Engineer: The target is the rrf2-type helix-turn-helix DNA-binding domain of a transcriptional regulator, and the binder is an 82-residue minibinder.

Target sequence: MSTSSRFAVAVHILTLLASSAEPLPSSLIAGSVGTNPALIRRLVGQLAEAGLVATTMGSTGGATLARPAASITLLEVFRVVETTALIALHQSAPNPACLVGREITGALRKVADRAQAAMDETLAGITIASMLADVERGSQRRKR

Starting design: GDAAVRAAWRALIRQYEHSANPELRLLARRARSRNELIDNLLAQGPSPEDRRELIDARRRLFRSYERQFARVAREERRRGGR

The two are predicted to dock like this:
Amino acid sequence: MSTSSRFAVAVHILTLLASSAEPLPSSLIAGSVGTNPALIRRLVGQLAEAGLVATTMGSTGGATLARPAASITLLEVFRVVETTALIALHQSAPNPACLVGREITGALRKVADRAQAAMDETLAGITIASMLADVERGSQRRKR
Amino acid sequence: GDAAVRAAWRALIRQYEHSANPELRLLARRARSRNELIDNLLAQGPSPEDRRELIDARRRLFRSYERQFARVAREERRRGGR
């Protein structure tokens, strides 16, 4: 099973909102991301439930960040929008009569935990504010 | 109409895009990116509802950038900037 694009789209949404002092309407957000509006609505709803986004209704409605961009880590965003483990383990116990079968899940769990911890550490060190800064720096290098 | 807002927005960007103040230059880059995105989306032939939403957004966002440029410029003068 491959990772979904939900995390990448969520970070895109939040970074776009961080670049704006005003609420952004869903047509603008969906257009920027280049994905279907249903996914945008679902992710915005998840982000709002988690307290990362605020939404308003009506003709002037849209989405804003609910917290300072510098206070929102990529780890927090990952935890809100991803429900599957980075490395999925066996769904049922292997055969305990086999030495490998008996021991493999424990050994793999240690590997999976280390990989998860490394990813968590990396994501915890990156904020939406730093993502916006990186994006704007990259844009400057391509624009002459 | 929308054409007038678009033109005013472009003029505002040109006023600050080469400023010696890096904060004003950054704001100009953000403003340009947003105005160009709206242009791009309108050119894609959106539904009448989406078109109306994007045009309304352009007006609101232009006024917001106008205020942001004024604020940053005022803060520079207060600090002894130019």

How does the design sit?

Analyst: Every structure and outcome here reflects a computed view of the interface, with nothing measured in a lab. On binder helix 2, L37 and L41 cover target L28, G31 and S32, R34 hydrogen-bonds to target S19, and R29 and R30 reach target Q140 and E136. Binder helix 3 follows the target loop from E22 to P25 and meets target S27 and L28.

Engineer: Binder R30 forms a salt bridge with target E136, while binder E53 rests on target P25 and hydrogen-bonds to S27. Do R to K at position 30 and E to I at position 53 make the binder less effective?

Analyst: Yes, far less effective, by prediction. No reliable bound arrangement emerges. Isoleucine cannot make glutamate's hydrogen bonds, and lysine may pair less well with target E136, so either could be responsible.

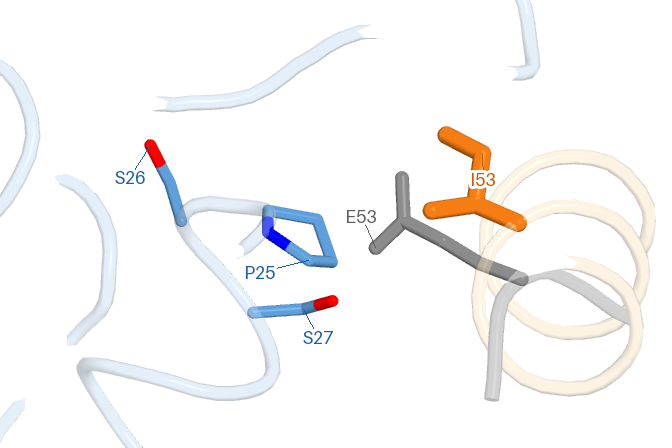
E to I at binder position 53 near target P25, S26 and S27, with the old side chain gray, the new one orange and target residues blue. The close-ups each come from a single predicted structure, whose polar contacts are dashed; the description keeps to bonds found in a majority of the models.

Engineer: Binder S64 lies against target E22, and binder Q68 grazes target A21. What is your best estimate for S to K at position 64 with Q to V at position 68?

Analyst: They weaken binding greatly, by this estimate, leaving the binder's placement uncertain. Lysine might seem a natural partner for glutamate, but it may be too long here. The valine could also contribute.

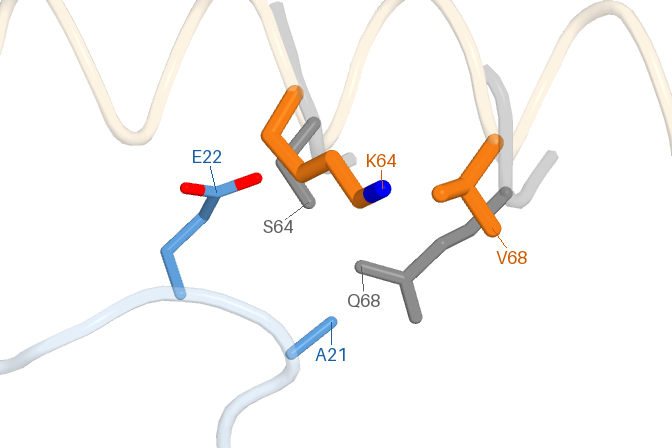
S to K at binder position 64 and Q to V at position 68, beside target A21 and E22.

Engineer: Binder R29 touches target Q140, and binder A57 sits on target P25. Compare R to N at position 29 plus A to M at position 57 with the running best: which binds more tightly?

Analyst: The running best, by a wide predicted margin. The variant has no dependable docking position. Methionine may crowd the proline where alanine fits closely, or the shorter asparagine may fail to reach target Q140.

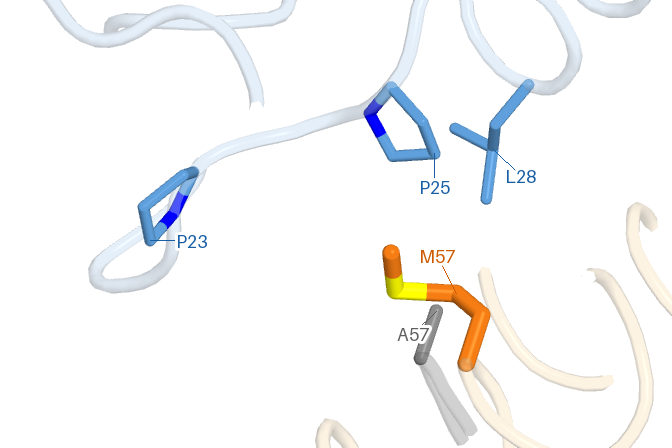
A to M at binder position 57, with target P23, P25 and L28.

Engineer: Binder S64 and R67 both meet target E22, the arginine through a salt bridge. Do S to T at position 64 and R to M at position 67 do anything to binding?

Analyst: Yes, they are predicted to weaken it sharply. Binder T64 hydrogen-bonds to target E22 and binder R34 gains contact with target L28, but M67 finds no lasting partner. Losing the charge pair is the likeliest cause, though the mutations come together.

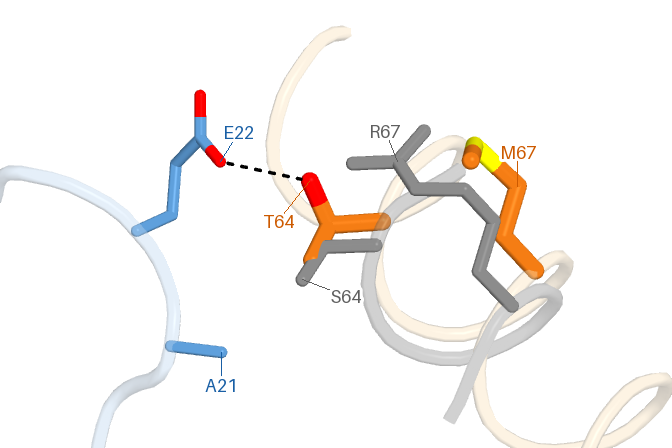
S to T at binder position 64 and R to M at position 67, near target A21 and E22.

Engineer: Binder Q68 only brushes target A21. Should I expect Q to F at position 68 to leave binding intact, or change it?

Analyst: Expect a change for the worse. Binder F68 settles against target A21, and binder R34 picks up target L28. These added contacts don't explain the decline.

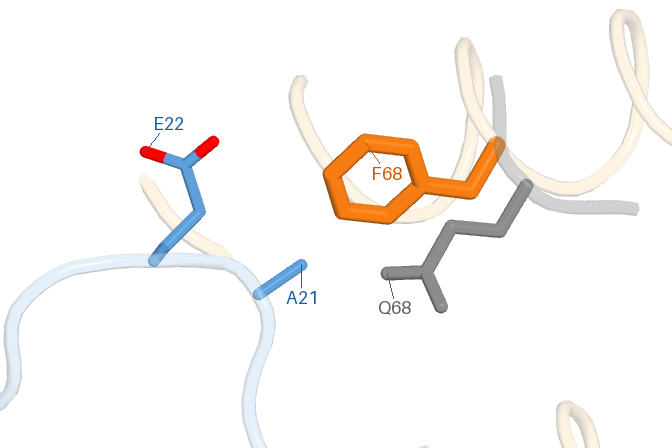
Q to F at binder position 68, beside target A21 and E22.

Engineer: Binder L37 and L54 both press on target L28, and L37 also meets target S32. Do L to H at position 37 and L to A at position 54 render the binder less effective?

Analyst: Yes, much less effective in the prediction, with no convincing bound structure. A more polar histidine and a smaller alanine probably undo the hydrophobic cover over target L28, though their shares are unknown.

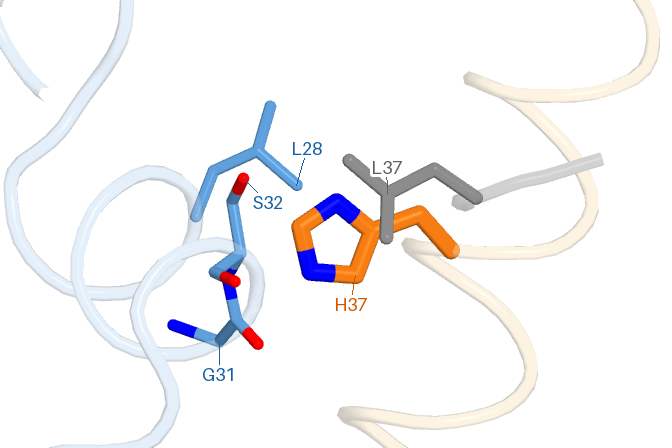
L to H at binder position 37, with target L28, G31 and S32.

Engineer: Binder R60 hydrogen-bonds to the backbone of target P23 and leans on target T60. Would you estimate that R to Q at position 60 strengthens, weakens or preserves binding?

Analyst: Weakens, by this estimate. Glutamine still touches target T60, and binder R34 and I38 gain contact with target L28, but the backbone hydrogen bond disappears. Arginine's longer reach probably lets it donate to a carbonyl that glutamine misses.

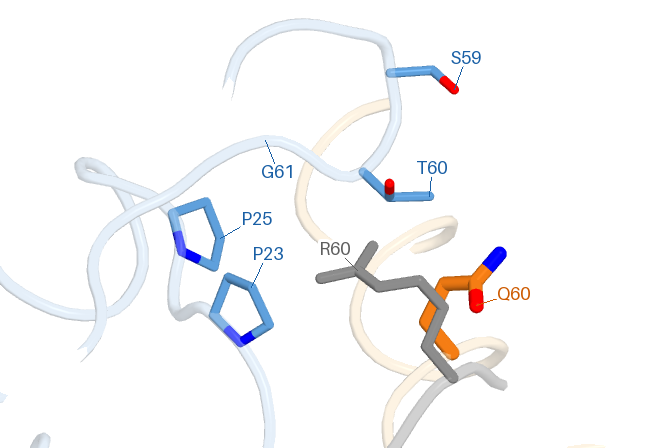
R to Q at binder position 60, near target P23, P25 and T60.

Engineer: Binder L26 just skims target E136. Which binds more tightly, the variant with L to I at position 26 or the running best?

Analyst: Neither; their predicted binding looks equivalent. Isoleucine makes the same faint contact, so this similar side chain probably changes little. The starting design remains the running best.

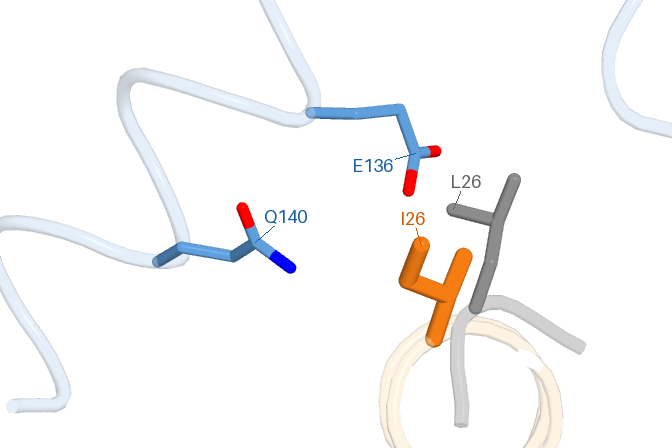
L to I at binder position 26, beside target E136 and Q140.

Engineer: Binder R60 meets target P23 and T60, and binder Q68 lightly touches target A21. Does combining R to Q at position 60 with Q to F at position 68 affect binding?

Analyst: Yes, it weakens predicted binding severely, and the binder can no longer be placed with confidence. Each mutation is unfavorable alone, and their costs appear to accumulate.

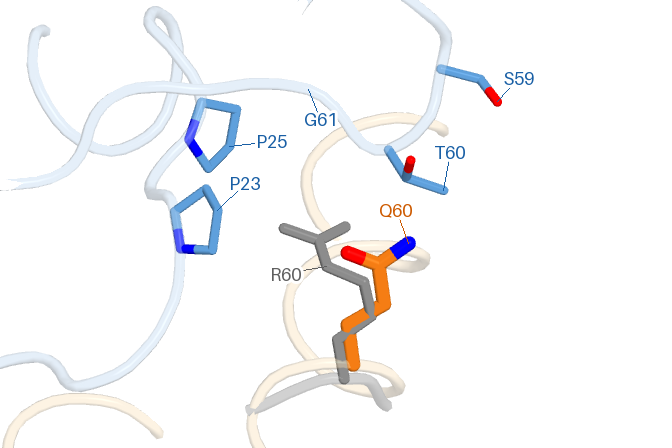
R to Q at binder position 60, with target P23, S59, T60 and G61.

Engineer: Binder D50 rests against target S27, while binder Q68 grazes target A21. Should I expect D to R at position 50 with Q to M at position 68 to leave binding intact?

Analyst: Expect it to change, much for the worse. There is no trustworthy interface to inspect. A long, positive arginine may not fit where a short acid sits, but the methionine could matter too.

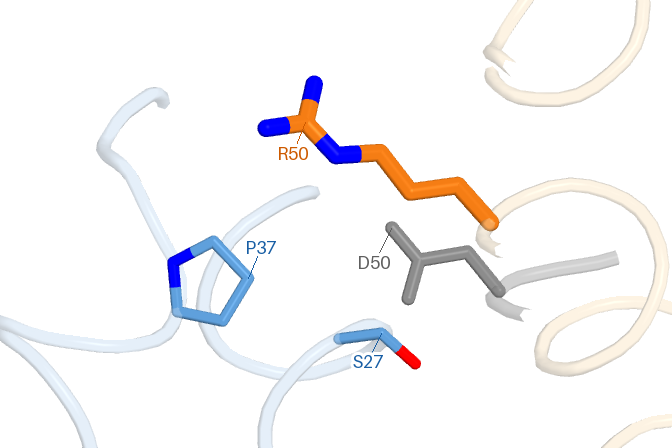
D to R at binder position 50, near target S27 and P37.

Engineer: Binder L41 covers target L28 and G31, and binder Y65 brushes target S19. Do L to F at position 41 and Y to N at position 65 make the binder less effective?

Analyst: No; about equally effective, as modelled, so neither is kept. Binder F41 spans target S27, G31 and P37, while N65 has no stable contact. Binder R30, L37 and I38 gain target S19, G31 and L28, respectively. There seems to be room for a ring at position 41, although opposing effects could cancel.

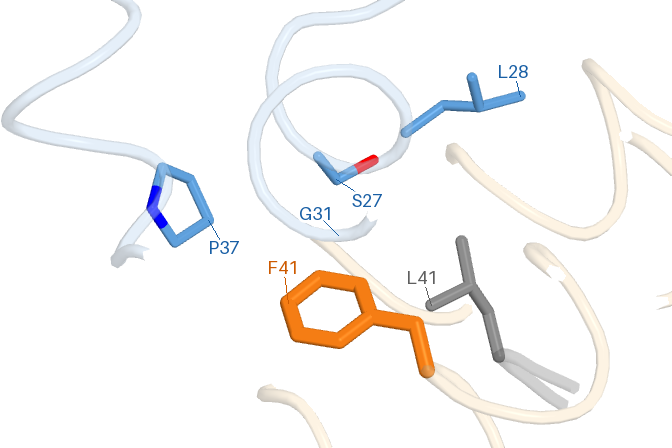
L to F at binder position 41, with target S27, L28, G31 and P37.

Engineer: Binder R34 hydrogen-bonds to target S19. Could you estimate whether R to F at position 34 strengthens, weakens or preserves binding?

Analyst: Strengthens, by this estimate, and this variant becomes the running best. The ring nestles among target L16, S19, S20, L24 and L28. Binder R30 now touches target S19 and binder Y65 bonds to its backbone, while binder E53 loses its bond to the target S27 backbone. Phenylalanine probably fits this leucine-lined patch better than arginine does.

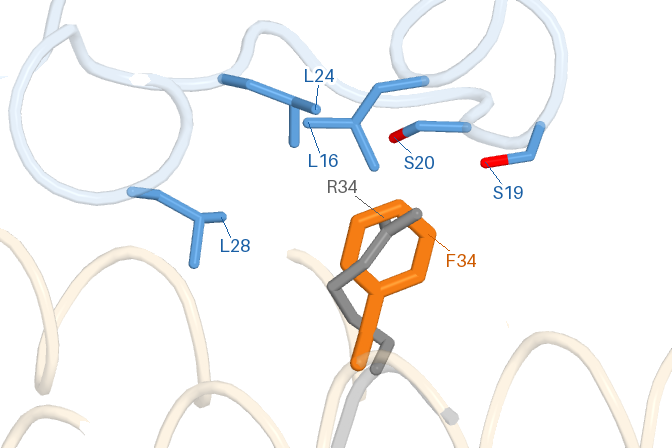
R to F at binder position 34, among target L16, S19, S20, L24 and L28.

Engineer: Binder E36 has no persistent target contact. Compare E to R at position 36 with the running best, now carrying F34: which binds more tightly?

Analyst: Neither; they look equivalent in the prediction. Arginine also finds no partner on the target, which probably explains why reversing the charge is tolerated. E36 stays.

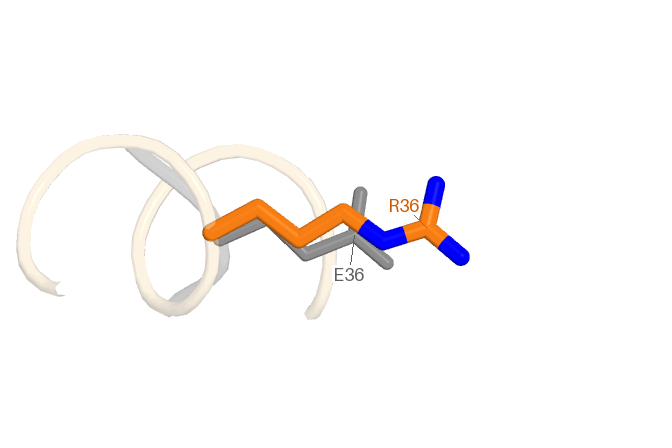
E to R at binder position 36, with no target residue close enough to draw.

Engineer: Binder F34 contacts target L16, S19, S20, L24 and L28, while binder R63 has no regular target partner. Do F to K at position 34 and R to A at position 63 do anything to binding at all?

Analyst: Not really, the pair is predicted to be neutral, and the running best stands. Lysine hydrogen-bonds to the side chain and backbone of target S19 and touches S20. Binder E53 regains its backbone bond to target S27, which binder L54 now touches too. Binder L26 loses target E136, and binder Y65 loses its bond to target S19. Polar contacts may substitute for the ring's packing, though the alanine's part is unknown.

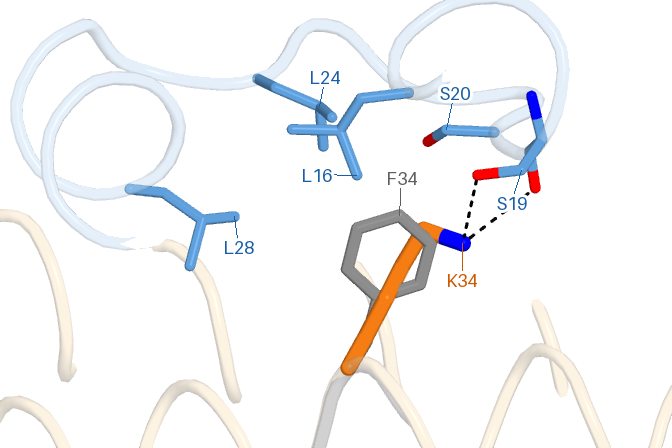
F to K at binder position 34, among target L16, S19, S20, L24 and L28.

Engineer: Binder L41 lies on target L28 and G31, and binder F69 makes no sustained target contact. Should I expect L to V at position 41 with F to L at position 69 to leave binding intact, or change it?

Analyst: Expect a change for the better; both join the running best. Binder V41 touches only target G31, and L69 remains unengaged. Binder I38 gains target L28 as F34 loses it, while binder R60 and L61 gain target E22 and A21, respectively. The smaller valine may let the helices settle differently, but neither mutation can be credited alone.

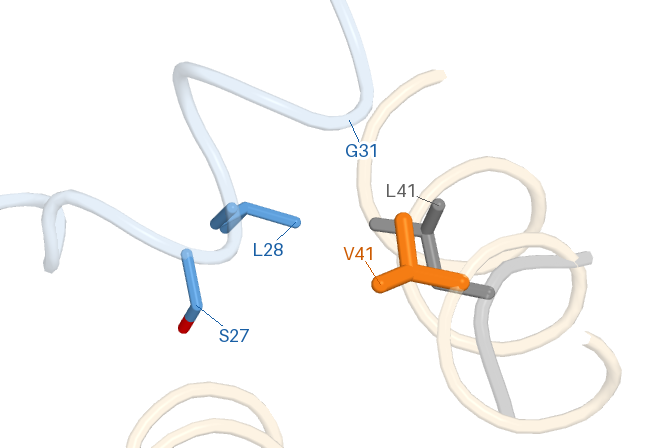
L to V at binder position 41, beside target S27, L28 and G31.

Engineer: Binder N40 has no consistent contact with the target. Does N to Q at position 40 render the binder less effective?

Analyst: No; equally effective, by prediction. Glutamine doesn't engage the target either, so its extra length probably adds nothing. N40 stays.

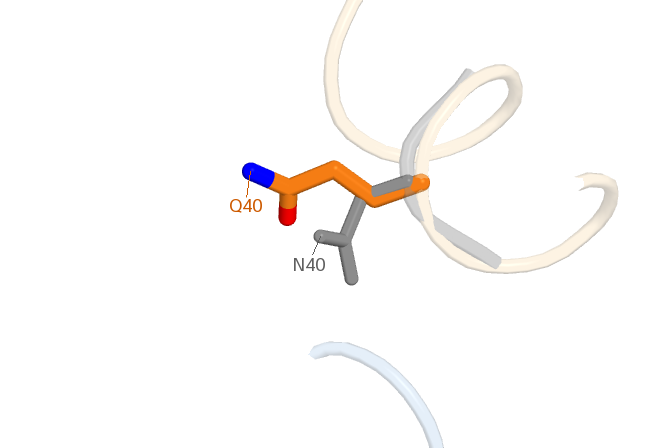
N to Q at binder position 40, with no target residue near enough to show.

Engineer: Which design comes out best overall?

Analyst: The one carrying R to F at position 34, L to V at position 41 and F to L at position 69. It is predicted to bind far better than the start, with a confidently modelled interface.

Its sequence: GDAAVRAAWRALIRQYEHSANPELRLLARRARSFNELIDNVLAQGPSPEDRRELIDARRRLFRSYERQLARVAREERRRGGR

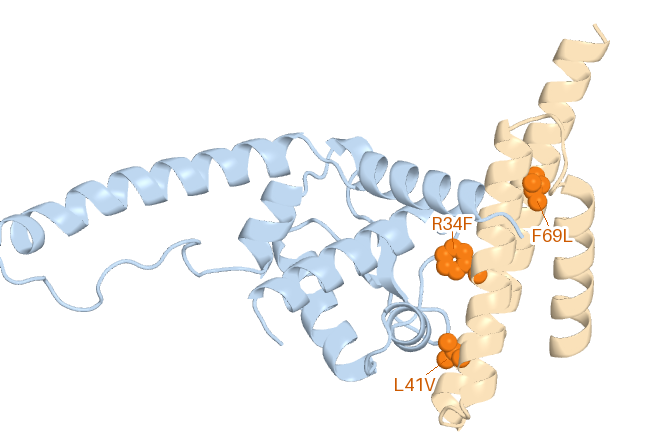
The whole final complex, with the target pale blue, the binder pale orange and side chains that differ from the start as orange spheres.

Engineer: What does this target want from a binder?

Analyst: The predictions favor a hydrophobic center, with binder L37, I38 and L54 around target L28, and binder L61 against target L24. At binder position 34 they prefer phenylalanine to arginine, although lysine does about as well when paired with alanine at 63. Binder position 41 accepts hydrophobic side chains of several sizes, with valine favored in combination with leucine at 69.

Around that center, they favor polar side chains with the reach to meet specific partners. The clearest case is binder R60, bonding to the target P23 backbone. Paired mutations also suggest keeping binder S64 and R67 at target E22, binder D50 and E53 at target S27, and binder R29 and R30 at target Q140 and E136.

Binder positions 26, 36 and 40 tolerate the mutations tried, without benefit. The predictions argue against glutamine at 60 and phenylalanine at 68, especially together. Less directly, they warn against bulk at binder A57 or S64, removing the salt bridge to target E22, and thinning the hydrophobic cover over target L28.